A minibinder for a Methylobacterium glyoxalase-related protein

The surface we are looking at is a patch of helices and loops on a glyoxalase-related protein domain-containing protein from Methylobacterium. It is greasy in the middle and charged around the rim, and a helical minibinder of 69 residues covers it. Plausible as they may seem, all the structures and binding effects here are computed, and none is measured.

Here is the target: MRTFRDAKAMAKSLREELGRRGTALSHGDCLEIVARLFGLDNWNVLSARLAASPEPATAVPLERPAGWIVSGSKPHLYEAGIDPATPHGGGRAALIRCRYAEDDPIYAAMEKGFATLMQSIAAAPYRGKRVCLSAELRSRDVVGAATLWLRADAATGRSVAFDNMEERSVDGPLTGTQGWTGRRIVLDVPETAESLHFGFYLRGSGEAWAGGFELREASPEDGEAARARISPAPVNLDFAEPSRGAGTAR

And here is the starting binder: MTRAEIFTNPREARLLYRIAMSIGRRFFRAYARKYGLEEGAEEDLREFLRYFRRNFMRIRREYRRAARR

In silico complex, binder last:
Amino acid sequence: MRTFRDAKAMAKSLREELGRRGTALSHGDCLEIVARLFGLDNWNVLSARLAASPEPATAVPLERPAGWIVSGSKPHLYEAGIDPATPHGGGRAALIRCRYAEDDPIYAAMEKGFATLMQSIAAAPYRGKRVCLSAELRSRDVVGAATLWLRADAATGRSVAFDNMEERSVDGPLTGTQGWTGRRIVLDVPETAESLHFGFYLRGSGEAWAGGFELREASPEDGEAARARISPAPVNLDFAEPSRGAGTAR
Amino acid sequence: MTRAEIFTNPREARLLYRIAMSIGRRFFRAYARKYGLEEGAEEDLREFLRYFRRNFMRIRREYRRAARR
């Protein structure tokens, strides 16, 4: 959604309604007022964004996959469900997409969050084991993270093991636009675990797909690959190197 | 009337504010309905109108400051 899309019509209505109450403003002044209400410096800036904006498509509601729920810190900013337009292997892909474009000035002012498609299962079959959650992820225009996650909770609801891939130095979440990419989480499930919770989420703007979920006991090879993703030594301890610019979160 | 006059006159500024918020609400709801985005739209509308109000007050402060000497 780009909330400024109808700004020309808003400016016209503004002029008409003011005029009906005895206040005359030029059309140009009403355009400038509308641009400033959207937090932009002037009409030329807003007009340039309109010209660069793709035509919106009518959203078709996504059907929720059976056994999965939508949750997160700000699920109302997102659409989530089965994407009928995007296959994965012989099955279907799930989609989470942000309703707002990254360049929408109102979205830019909001506190950011995430939405997840997830399920919860009993931990009993997995207690004392190392498990591997795997899926393929796909991203488009992600400013934030598209990622798997897995959490084990104790009976009290306290998290006793957790991985969302965001702390990795390599093979972490997807950003930007990436085709189908394999990802996995290897997690030791404590004997105290009562439940496992897992899925994929989109933090920030863009679109994220997932498909081909598998949860199994981890192999020795899975454990070695997971350990290799952890940096062997600290880096940048004197803060000499900034993160890279556009195209990555760093 | 000029933008400076409408933002500095208390009666005109209140009229402008009321109309601007009404227009913002109406167009946001119409957009959401047109593109099938009504789920969660009322919570988003509160954020939208809060942002509009904040910008309106900032713009008015700028014009009132420029009018003082």

We compare each candidate with the reference, the best design so far.

We begin with E12L+F52L. In the binder's second helix, E12 hydrogen-bonds to target T23, while F52, in the third, rests against target M10, L37 and F38. The candidate ranks about the same. The new L12 only grazes T23, and L52 keeps just target L37, so the original contacts appear dispensable here.

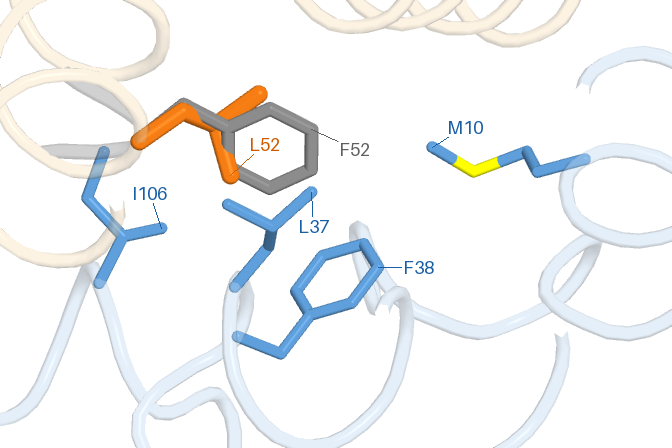
F52L beside target M10, L37, F38 and I106, with the old side chain gray, the new one orange and the target's residues blue. Only one of the repeated predictions is pictured each time, with dashes for its possible hydrogen bonds; the text follows the consensus of the predictions, so the two can differ.

G24A adds a methyl group in the second helix, where glycine hardly reaches target M10. Predicted binding is unchanged. Alanine is just as marginal a contact, which probably explains it.

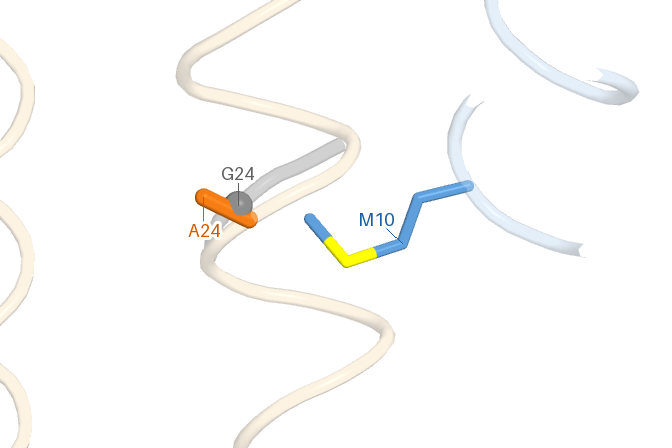
G24A next to target M10.

Now consider R3K+I19T. The binder's R3, in the first helix, lies against target D29, E32 and I33, forming a salt bridge with D29. Its I19, in the second, meets target L14, E17 and L18. The pair comes out level in the prediction. Lysine loses E32 and threonine loses E17, but the salt bridge and both leucine contacts survive, and those may be what counts.

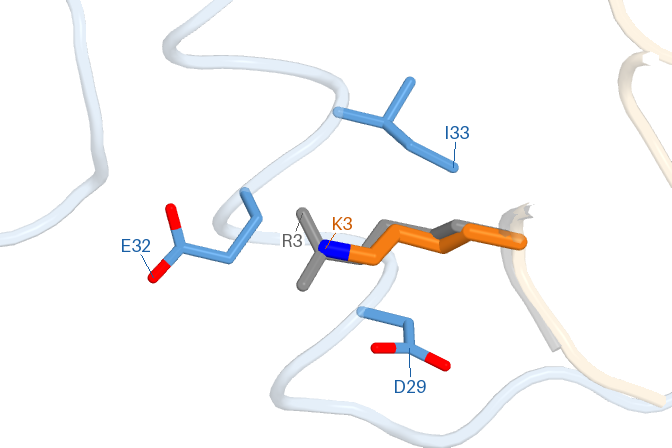
R3K with target D29, E32 and I33.

F52Y+E62R alters the third helix, at the ring touching target M10, L37 and F38 and the glutamate paired with target R36. Again the ranking holds steady. Tyrosine keeps L37 and F38, while R62 finds no lasting partner. The old salt bridge seems to contribute little, as is common for exposed ones.

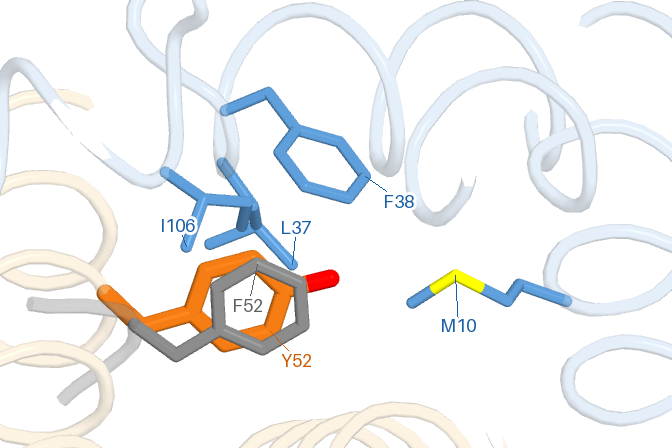
F52Y with target M10, L37, F38 and I106.

In L16I+F27R, both swaps fall in the second helix, where L16 contacts target L14 and L18, and F27 covers target D6, A9, M10 and S13. The score does not separate this candidate from the reference. Isoleucine sits against target L18 and I33, and arginine lies along T3, F4, A9 and M10. Its long carbon stem may stand in for the ring.

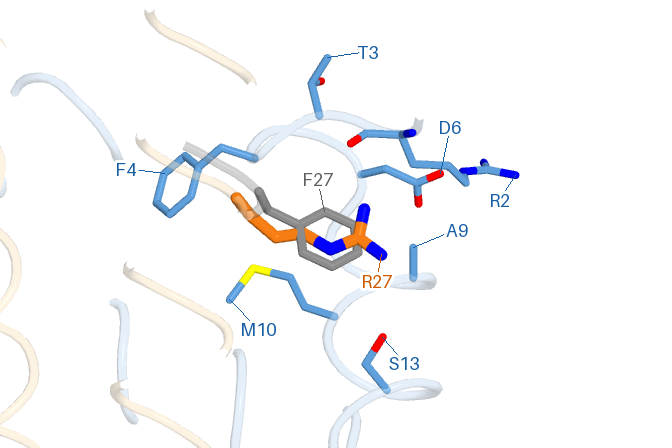
F27R among target R2, T3, F4, D6, A9, M10 and S13.

F27L+L37F replaces that same ring, along with the binder's L37, a loop residue touching target M1. This is an equally good predicted binder. L27 merely brushes target D6, and the binder's F37 settles against target R99. The contacts don't explain why giving up so much at position 27 goes unpunished.

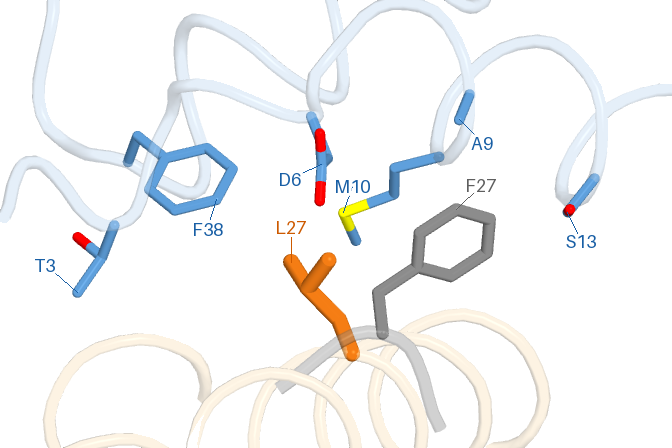
F27L near target T3, D6, A9, M10, S13 and F38.

R58E reverses a third-helix charge that sits close to the like charge of target R36. The prediction stays where it was. The glutamate forms no steady contact, so the repulsion was probably weak. Our reference is still the starting design.

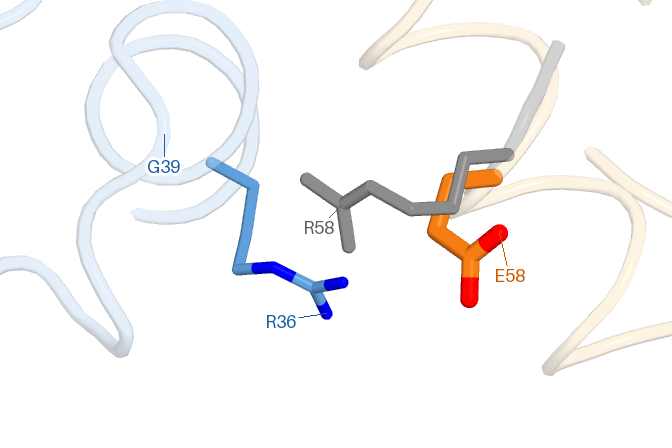
R58E near target R36 and G39.

With L37R+E47V, we change the loop leucine that touches target M1 and a third-helix glutamate that leans on target M110. This candidate is predicted to bind better and becomes the reference. Valine keeps M110, while arginine has no consistent partner in this model. The contacts offer no clear explanation, and this comparison cannot divide the credit.

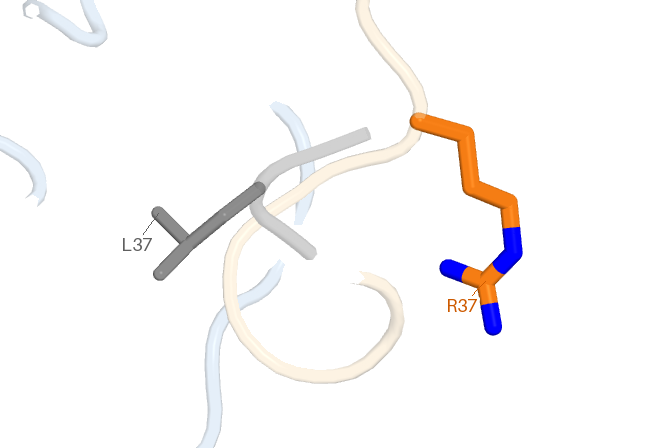
L37R, with the old binder laid onto the new pose and no target residue close enough to draw.

K34Q removes a charge from the second helix, where lysine only skims target T58 and A59. It ranks worse. Glutamine contacts target T3, and the binder's nearby aromatics rearrange, with F28 losing T3 and Y31 losing target M1. That disturbance may be the cost.

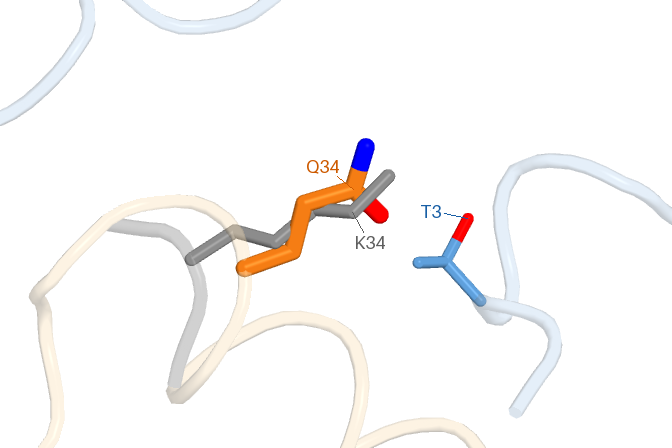
K34Q beside target T3, with the old binder laid onto the new pose.

F48I shrinks a third-helix side chain nestled against target T3, F38 and I106. It comes out ahead in the prediction, and we carry it forward. Isoleucine itself retains only T3, but the binder's D44 gains a salt bridge with target R99, and its Y51 hydrogen-bonds to the backbone of target A109. Perhaps the smaller residue lets the helix seat more comfortably.

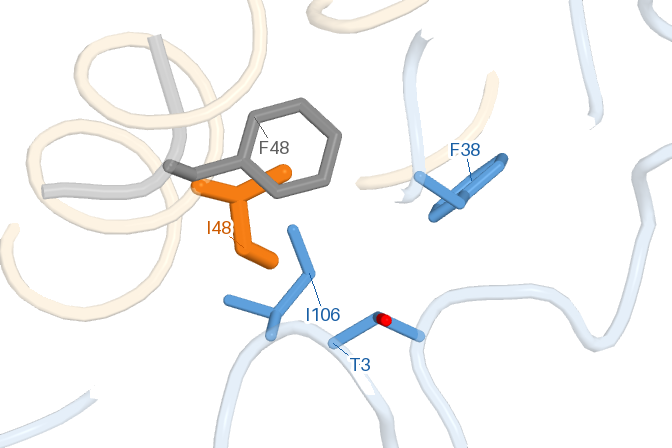
F48I with target T3, F38 and I106.

R37L restores the original loop leucine. In the current reference's model, the arginine touches target A59 and forms a salt bridge with target E79. The candidate is a poorer predicted binder. Leucine rests on target R99 but cannot pair with a charge. Because this swap stands alone, it suggests that arginine itself helps here.

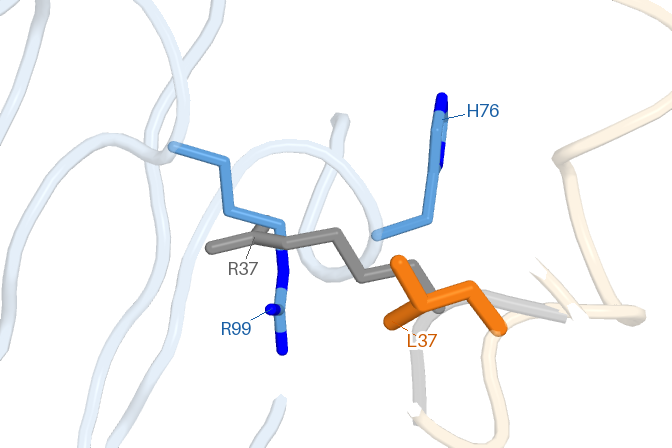
R37L near target H76 and R99, with the old binder laid onto the new pose.

E12K flips the charge of the binder residue that hydrogen-bonds to target T23. It is inferior by the score, although lysine keeps a hydrogen bond to T23. Since leucine was tolerated in an earlier pair, the trouble may be the positive charge, perhaps because target R21 is in the neighborhood.

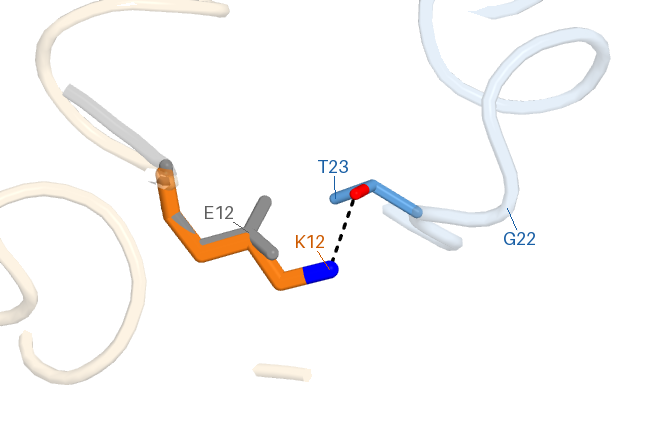
E12K beside target G22 and T23.

G24A+R37L combines the swap at the glycine just short of target M10 with removal of the arginine that meets target A59 and E79. It is predicted to bind worse. Alanine still scarcely reaches M10, leucine again lies on R99, and the binder's Y35 and E39 lose backbone hydrogen bonds. Given how each swap fares alone, losing arginine is the likely cause.

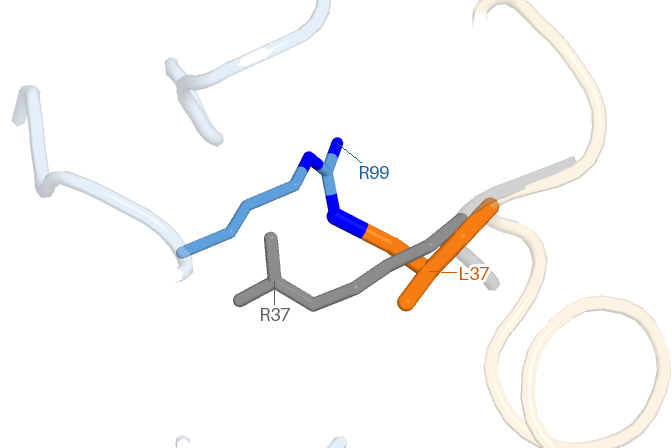
R37L next to target R99, with the old binder laid onto the new pose.

F27Y+A41W adds a hydroxyl to the ring over target D6, A9, M10 and S13, and enlarges a third-helix alanine that is only just in range of target R99. The pair comes out behind in the prediction. Tyrosine gains hydrogen bonds to S13 and the backbone of A9, but tryptophan only grazes target M1 and Y100, and the binder's Y31 and Y35 lose contacts. The added bulk may unsettle that region, though we cannot blame either swap alone.

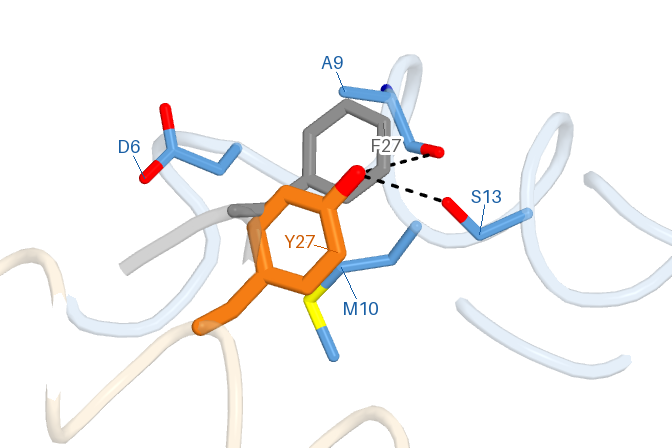
F27Y with target D6, A9, M10 and S13.

V47E+F52W returns glutamate to the position touching target M110 and enlarges the ring against target M10, L37 and F38. This candidate ranks better and becomes the reference. The pose shifts, and E47 now forms a salt bridge with target K74 and a hydrogen bond to the backbone of target E111. Tryptophan spans target F4, L37 and F38. Charge pairing and broader hydrophobic cover could both help, but the swaps are not separated.

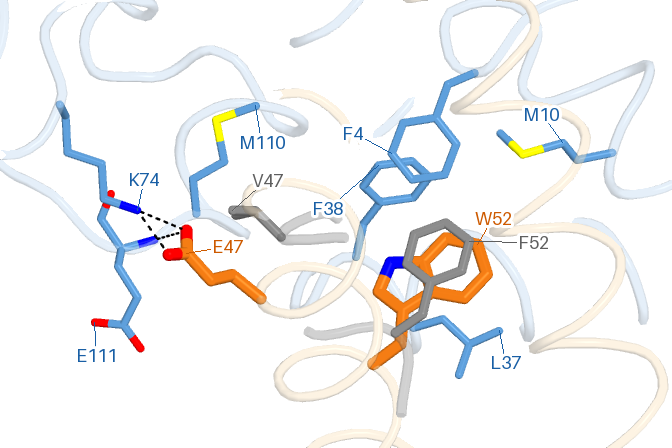
V47E+F52W among target F4, M10, L37, F38, K74, M110 and E111.

That design is the best overall. It ranks far better than the start, and its interface is predicted with confidence. With position 47 back to glutamate, the net change is L37R+F48I+F52W.

Here is its sequence: MTRAEIFTNPREARLLYRIAMSIGRRFFRAYARKYGREEGAEEDLREILRYWRRNFMRIRREYRRAARR

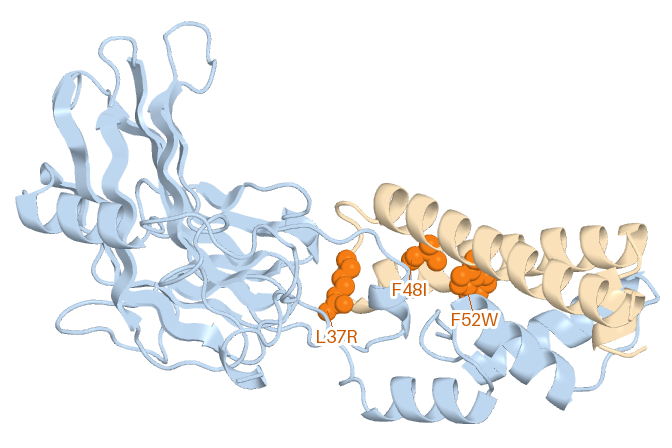
The final complex, with the target pale blue, the binder pale orange and the side chains that differ from the start as orange spheres.

So what does this target want? The predictions favor a hydrophobic center. The binder's L15, L16, I19 and I23 cover the target helix bearing M10, L14 and L18, while its F27, F28 and Y31 gather around target F4. In the third helix, isoleucine is preferred to phenylalanine at 48, and Y51, W52 and F56 cover target L37 and F38. Tryptophan at 52 has support only together with glutamate at 47.

Around the rim, the predictions favor arginine over leucine at binder position 37, although its partners vary between models, ending with target P56, R99 and Y100. The final model also has a positive side chain at 3 facing target D29, and acidic ones at 43 and 47 facing target K74. Binder positions 24, 58 and 62 seem forgiving. The swaps to avoid are lysine at 12, glutamine for the lysine at 34, and tyrosine at 27 combined with tryptophan at 41.